Researcher: The target is putative prefoldin subunit 6 from the leotiomyceta fungi, and the binder is a nanobody. The site combines helical surfaces with neighbouring strands and loops.

Target sequence: MEKTQQINNLSEDYQTIQRDLQSTIQSRQQLESQLQENKEIQREFANLANDANIYKMVGPVLLKQEKSEAVVAVDARVEFINNEIKKVEDKIKELSSKSEAIRVQIPA

Starting nanobody: EVQLVESGGGLVQAGGSLRLSCAASGSPVSTYTMGWYRQAPGKQRVVVASIKPDGSIDYSNSVKGRFTISRDNAKNTVYLQMNSLKPEDTAVYYCWLKLRLGFGYWGQGTQVTVSS

Computed backbone of the complex, before any changes:
């Protein structure tokens, strides 16, 4: 009775960690996609003249933005996303370690 | 280096027609979503028409049926055929090229004036 309940509790904990791990991996994939979009705009900006007029689209309206300001903003966004990816990778490592620790407690 | 040069603007009577051209250099027009915006006096720039790399076209409601956007890849040029022009179409028309994340790049614009 008590051993059966402990095994059921460990199995539930394992399943919860597996769901969290899957969700965290999906978050990393979304961040990677955002990172690549920002890197592509960095390359597109490099193909423009330094005095190019860059606009940001808000609905049907374009708002003028200086190239130097747009470059700084995108560079900052790339750095932010990289840092978020590092945090998510650390979380994946943590969840993976917890998952293995629980798994070895469940009888083969 | 990408550059956009608009031409074909001018003065025209209501009901008339004009054809705007946007010559691009530095990159093929077929690889970008491109289009036209206009800015009337005292107003914000607003979308008129767009054409995607796959050839999909969108128009604002105010110009549907009167304006036609097209692309000639061999000349690296995007066109706006404007028919049945109205005084309300008076504006500076800008060729634009869409970059990612909602950014865009503009040419210098061409004036269109429609007299009554």
């Amino acid at each position: 009775m008590e051993k059966t309940q402990q095994i059921n509790n460990l199995s539930e904990d394992y399943q919860t960690i597996q769901r969290d791990l899957q969700s965290t991996i999906q978050s990393r994939q979304q961040l990677e996609s955002q990172l690549q979009e920002n890197k592509e705009i960095q390359r597109e900006f490099a193909n423009l003249a330094n005095d190019a007029n860059i606009y940001k689209m808000v609905g049907p309206v374009l708002l003028k933005q200086e190239k130097s300001e747009a470059v700084v903003a995108v560079d900052a966004r790339v750095e932010f996303i990289n840092n978020e990816i590092k945090k998510v990778e650390d979380k994946i490592k943590e969840l993976s370690s917890k998952s293995e620790a629980i798994r070895v407690q469940i009888p083969a | 280096e990408v550059q956009l040069v608009e031409s074909g603007g001018g003065l025209v009577q209501a009901g008339g027609s004009l054809r705007l051209s946007c010559a691009a250099s530095g990159s093929p027009v077929s690889t970008y979503t491109m289009g036209w915006y206009r800015q009337a006096p005292g107003k914000q720039r607003v979308v008129v028409a767009s054409i995607k790399p796959d050839g999909s076209i969108d128009y604002s409601n105010s110009v549907k049926g009167r304006f036609t956007i097209s692309r000639d890849n061999a000349k690296n040029t995007v066109y706006l055929q404007m028919n049945s022009l109205k005084p309300e179409d008076t504006a500076v028309y800008y060729c634009w090229l869409k970059l990612r994340l909602g950014f865009g790049y503009w040419g210098q614009g061409t004036q269109v004036t429609v007299s009554s």

Modeller: Every structure here is computed, and every effect reflects a predicted interface, not a measurement. Numbering runs sequentially along each chain, without an antibody scheme. In the starting baseline, the binder's CDR3 loop makes most of the contacts. Its Leu99, Leu101 and Phe103 gather around target Ile41, while its Gly102 and Gly104 form backbone hydrogen bonds with target Met57 and Tyr55.

Researcher: What happens with R100Y, G102V and G104Y in CDR3?

Modeller: The modelled interface deteriorates. The mutant cannot be placed reliably, so its contacts are unknown. Binder Arg100 originally lies against target Glu40 and Ile41, and both glycines pair with the strand. Added bulk may disturb that fit, but no swap is isolated.

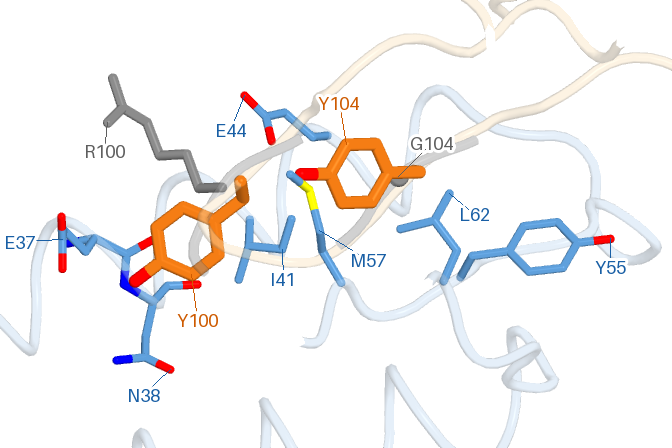
R100Y and G104Y are overlaid on the baseline pose near target Ile41 and Tyr55, with old side chains gray, new ones orange and target residues blue. The close-ups each come from a single predicted structure, whose polar contacts are dashed; the text counts only contacts that most of the models share.

Researcher: How about L99K, L101D and G102L?

Modeller: That is a predicted loss, with no dependable pose. In the baseline, binder Leu99 touches target Ile41, Glu44 and Phe45, and binder Leu101 touches target Glu37, Asn38 and Ile41. Charges may be costly against this partly hydrophobic surface.

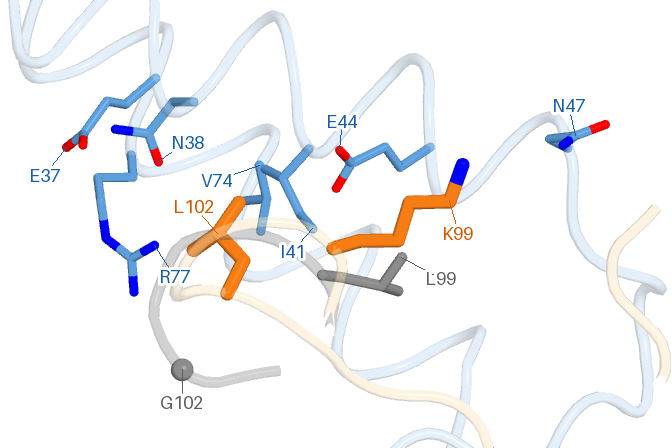
G102L and L99K are overlaid on the baseline pose near target Ile41, Glu44 and Val74.

Researcher: And G26A in CDR1, with G102D?

Modeller: Predicted binding is essentially unchanged. Binder position 26 makes no lasting contact either way, and Asp102 keeps the backbone bond to target Met57, which evidently does not require glycine. The baseline stays.

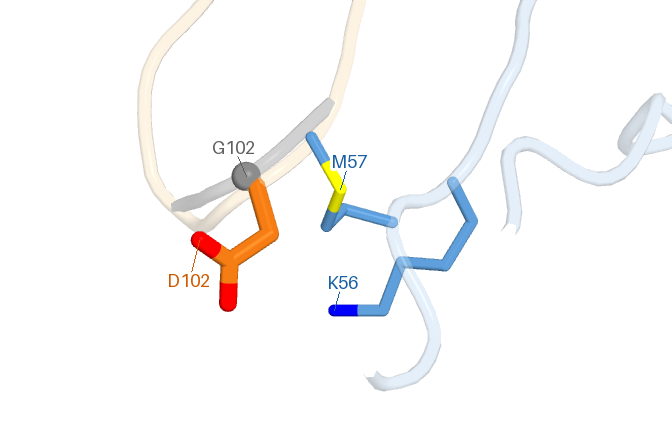
G102D is shown beside target Lys56 and Met57.

Researcher: What do L99E and Y105F do in CDR3?

Modeller: They are expected to hurt, and the pose becomes uncertain. Glutamate would replace a hydrophobic contact with a negative charge near target Glu44, a plausible penalty. Binder Tyr105, which rests on target Leu48, also loses its hydroxyl.

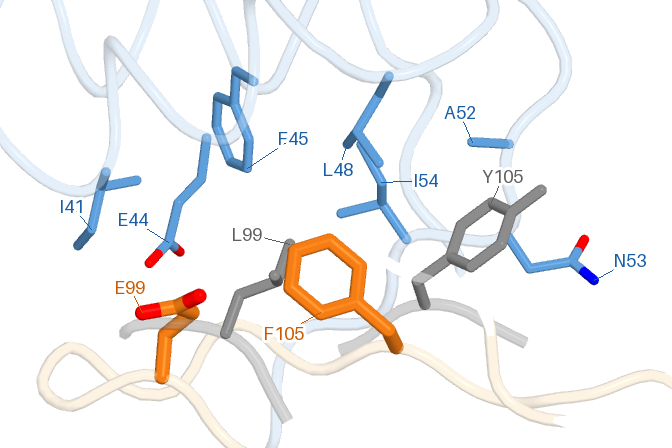
Y105F and L99E appear with target Glu44, Phe45 and Leu48.

Researcher: What about L97N and F103W, in the same loop?

Modeller: The modelled interface improves greatly, and this mutant becomes the baseline. Binder Trp103 keeps phenylalanine's contacts with target Ile41, Phe45, Lys56, Ala70 and Val74, and adds Ile54, Gln65 and Ala73. The larger ring probably fills the pocket between helices and strand more completely. Binder Asn97 makes a backbone hydrogen bond to target Tyr55, where leucine has no steady contact. Either swap, or both, could explain the gain.

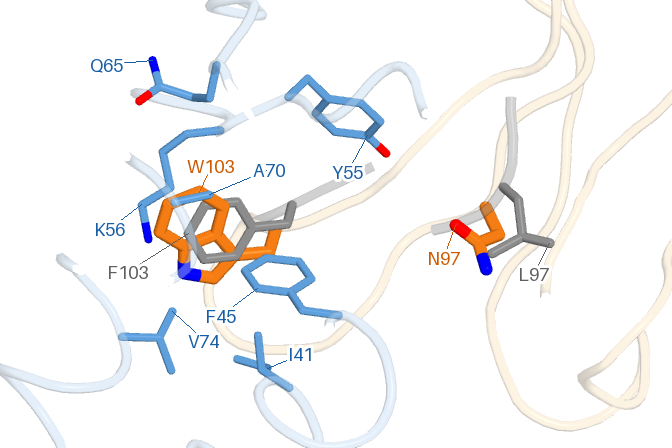
F103W and L97N appear with target Phe45, Tyr55, Gln65 and Val74.

Researcher: Suppose that baseline takes S27D, L99F and G102S?

Modeller: It is predicted to bind much more weakly. In CDR1, Ser27 only grazes target Glu44, and aspartate puts a like charge beside it. Binder Phe99 adds contact with target Ile41, and binder Ser102 with target Lys56 and Met57, but binder Arg100 loses its salt bridge to target Glu40. Unfavorable electrostatics may outweigh the extra packing.

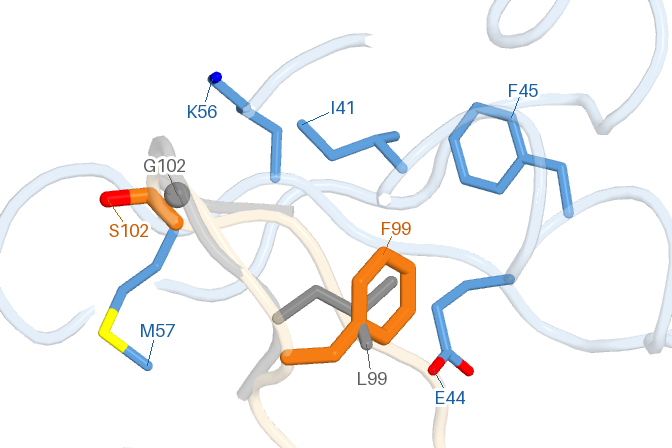
L99F and G102S are shown with target Ile41, Phe45, Lys56 and Met57.

Researcher: How do N97L and L101G fare?

Modeller: They bring a large predicted loss. Both positions keep their backbone bonds, but glycine gives up leucine's packing against target Glu37, Asn38 and Ile41. That may expose the helix and loosen the loop, though the reversal at binder position 97 could also matter.

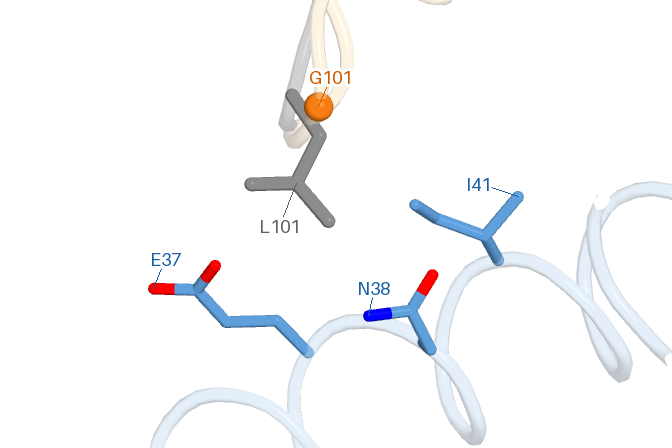
L101G is shown against target Glu37, Asn38 and Ile41.

Researcher: And L99K, G104V and Y105L?

Modeller: This mutant is expected to be a much weaker binder. Its Lys99 forms a salt bridge with target Glu44 but leaves target Phe45. Its Val104 keeps the strand bond and reaches target Leu62, while its Leu105 still meets target Leu48. The new charge pair may not repay the lost hydrophobic contact.

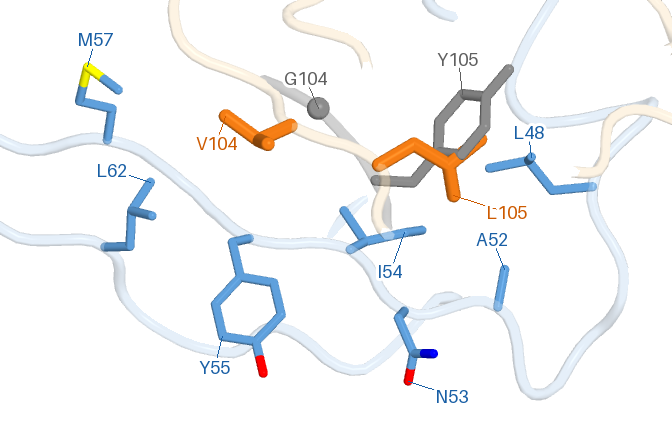
G104V and Y105L appear with target Leu48, Tyr55 and Leu62.

Researcher: What comes of Y32W in CDR1, with G102D and W103G?

Modeller: The modelled interface deteriorates sharply, leaving no trustworthy pose. Since G102D is tolerated in an earlier mutant, suspicion falls on emptying the tryptophan's pocket, or on replacing binder Tyr32, which hydrogen-bonds to target Glu44.

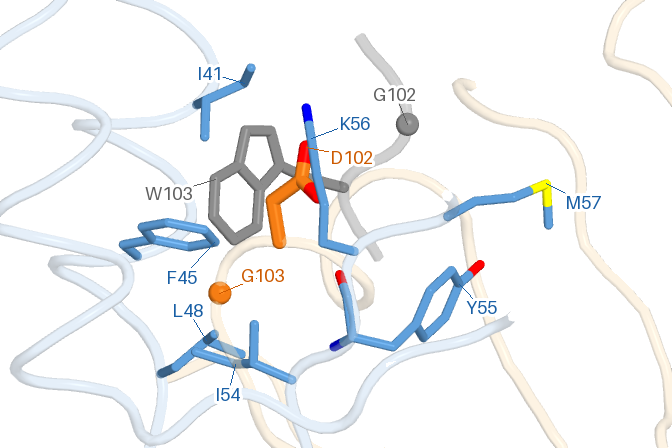
W103G and G102D are overlaid on the baseline pose near target Phe45, Lys56 and Met57.

Researcher: What about Y32I and Y105N?

Modeller: The pair is expected to hurt. Binder Ile32 loses tyrosine's hydrogen bond and packing with target Glu44. Binder Asn105 leaves target Leu48 and only brushes target Asn53, Ile54 and Tyr55. Both replacements may be too short to maintain the old contacts.

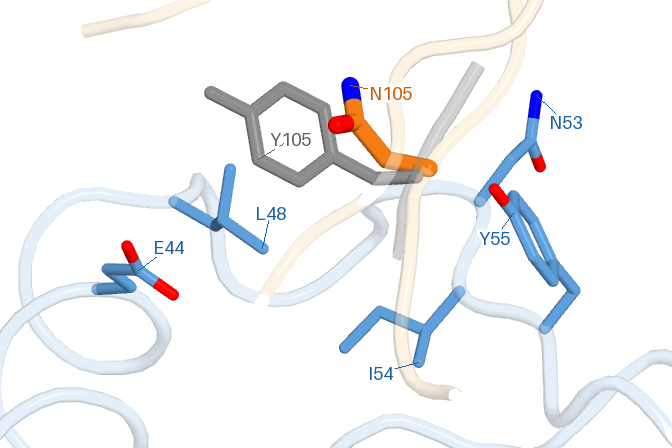
Y105N is shown with target Leu48, Asn53, Ile54 and Tyr55.

Researcher: And L101F with G104E?

Modeller: The prediction stays about level, so neither is kept. Binder Phe101 retains leucine's contacts and extends to target Gln34. Binder Glu104 preserves the backbone bond to target Tyr55 and touches target Leu62. Both positions can accept a larger side chain, but extra contacts need not mean a gain.

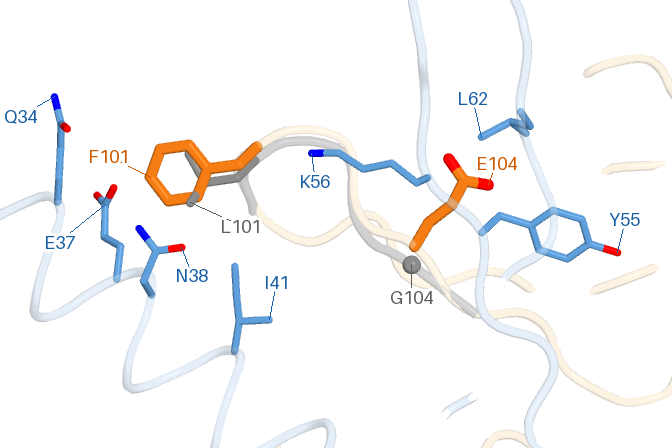
L101F and G104E appear with target Gln34, Ile41, Tyr55 and Leu62.

Researcher: How does a mutant with N97L, R100K and W103Y compare?

Modeller: It is predicted to bind more weakly. Binder Tyr103 stays in the pocket but no longer reaches target Ile54, Gln65, Ala70 or Ala73. Binder Lys100 lacks arginine's salt bridges to target Glu37 and Glu40, while binder Leu97 keeps its backbone bond. Poorer filling and lost charge pairs may both contribute.

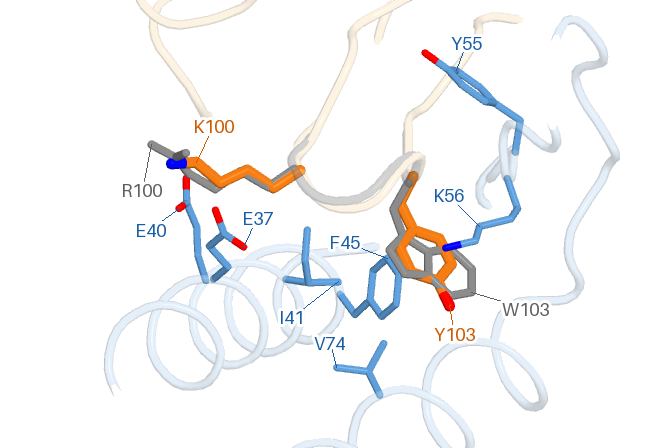
W103Y and R100K are shown with target Glu37, Glu40, Phe45 and Val74.

Researcher: What about G102M, W103M and G104M?

Modeller: A large loss is predicted, and the binder's placement is unresolved. Methionine is hydrophobic but lacks tryptophan's broad, rigid face, and long side chains on either side might disturb the strand pairing.

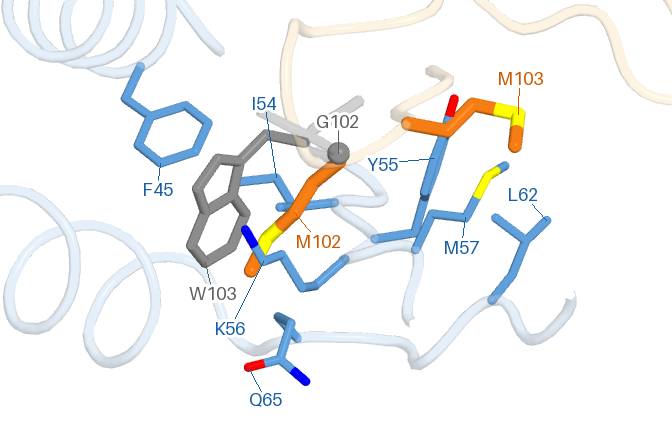
W103M and G102M are overlaid on the baseline pose near target Phe45, Ile54 and Met57.

Researcher: And L101H with W103K?

Modeller: These swaps are expected to hurt badly. No reliable pose emerges, but both replace hydrophobic side chains around target Ile41 with more polar ones. Burying lysine near target Phe45 and Lys56 would probably be costly.

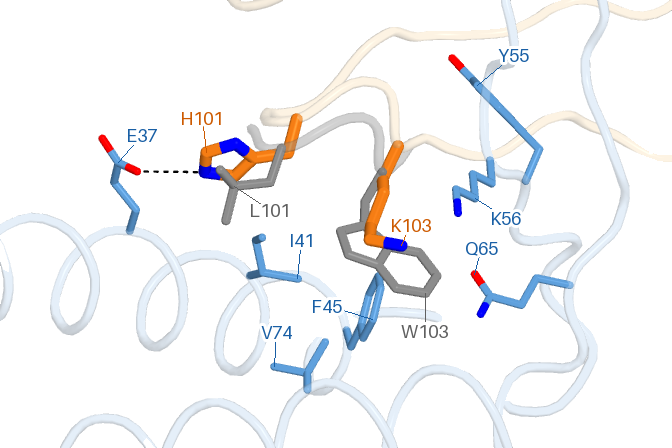
W103K and L101H appear with target Ile41, Phe45 and Lys56.

Researcher: What do K98L, L99M and L101Y do in CDR3?

Modeller: The mutant is predicted to bind more tightly and becomes the baseline. Binder Lys98 only skims target Tyr55, whereas leucine settles against target Met57. Binder Met99 regains target Ile41 while keeping Glu44 and Phe45. Binder Tyr101 gives up target Ile41 and the backbone bond to Lys56, but hydrogen-bonds to target Glu37. Elsewhere, binder Ser27 and Tyr105 replace Tyr32 in bonding to target Glu44. Better packing and polar pairing may share the credit.

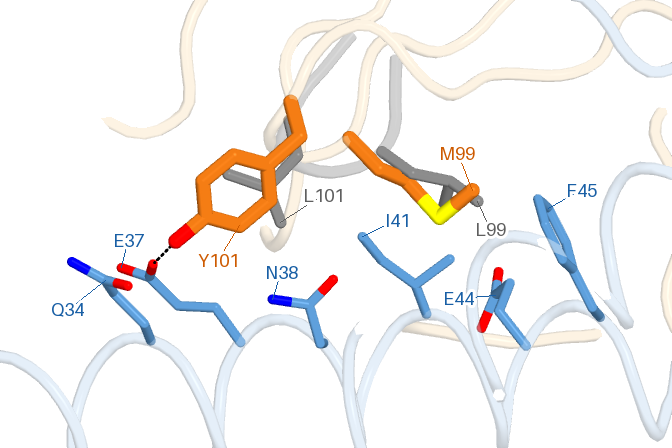
L101Y and L99M are shown with target Glu37, Ile41, Glu44 and Phe45.

Researcher: What if N97L, M99L and W103F restore those starting residues?

Modeller: The modelled interface deteriorates greatly, with no convincing pose. This undoes the earlier favorable pair and removes the methionine. The smaller ring may underfill the pocket, though its share cannot be separated.

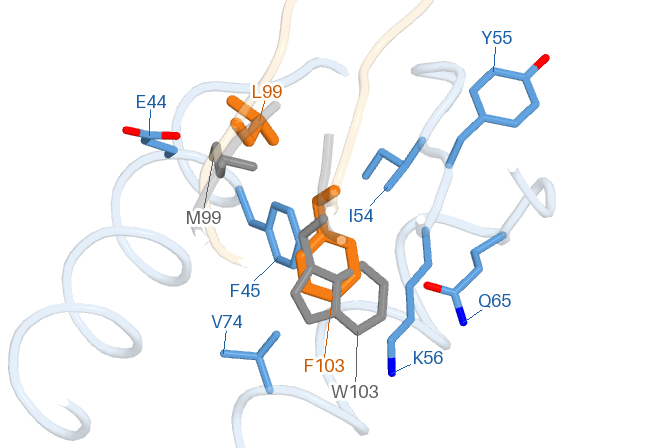
W103F and M99L appear with target Phe45, Ile54, Gln65 and Val74.

Researcher: How about Y32F and R100K?

Modeller: No appreciable change is predicted, and the baseline stands. Binder Phe32 rests against target Glu40 and Glu44, where tyrosine only grazes Glu40. Binder Lys100 still touches target Glu37 but loses the salt bridge. These effects may be small, or may cancel.

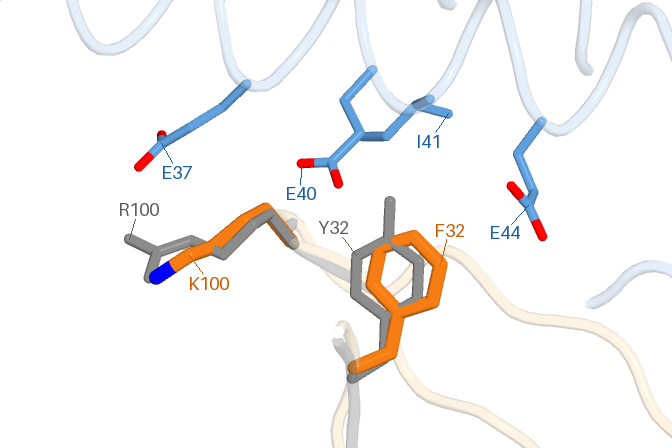
R100K and Y32F are shown with target Glu37, Glu40 and Glu44.

Researcher: And Y32F with P53I in CDR2?

Modeller: The modelled interface holds steady, so neither is carried forward. Binder Phe32 scarcely reaches target Glu44, and binder position 53 has no persistent contact before or after. Both seem peripheral in this baseline.

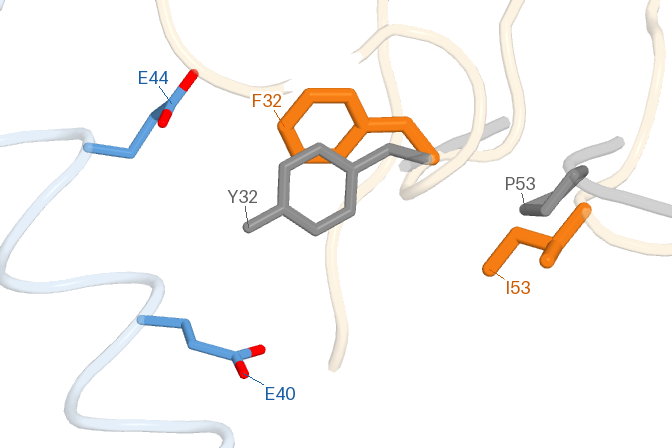
Y32F and P53I appear with target Glu40 and Glu44.

Researcher: Which design comes out best overall?

Modeller: The one carrying L97N, K98L, L99M, L101Y and F103W. It is expected to be a much stronger binder than the start, with moderate confidence in its predicted interface.

Final sequence: EVQLVESGGGLVQAGGSLRLSCAASGSPVSTYTMGWYRQAPGKQRVVVASIKPDGSIDYSNSVKGRFTISRDNAKNTVYLQMNSLKPEDTAVYYCWNLMRYGWGYWGQGTQVTVSS

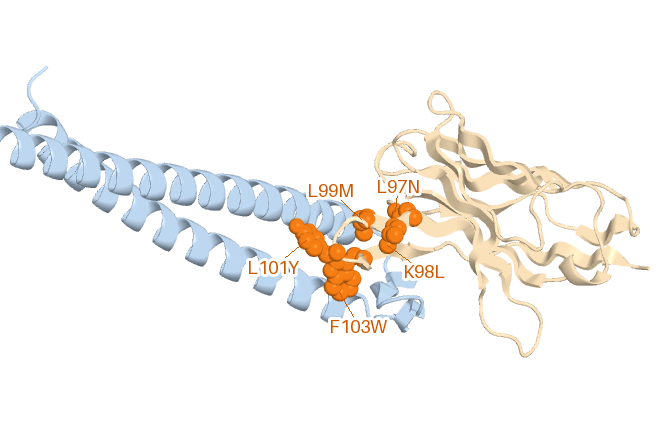
The final complex has the target in pale blue and the binder in pale orange, with side chains that differ from the start as orange spheres.

Researcher: So what does this target want from a binder?

Modeller: The predictions favor a CDR3 that pairs its backbone with target Tyr55 and Met57 and puts tryptophan at binder position 103, in the pocket lined by target Ile41, Phe45 and Val74. Around it they favor binder Asn97, hydrophobic Leu98 and Met99, a sizeable hydrophobic or aromatic residue at 101, and Tyr105 covering target Leu48. Binder glycines 102 and 104 suit the strand pairing, though each can tolerate an acidic replacement.

They disfavor shrinking binder residue 103, charging 99, making 101 tiny or acidic, and placing negative charge beside target Glu44, which hydroxyl groups appear to suit. Because the swaps come in groups, each single-position preference remains an inference.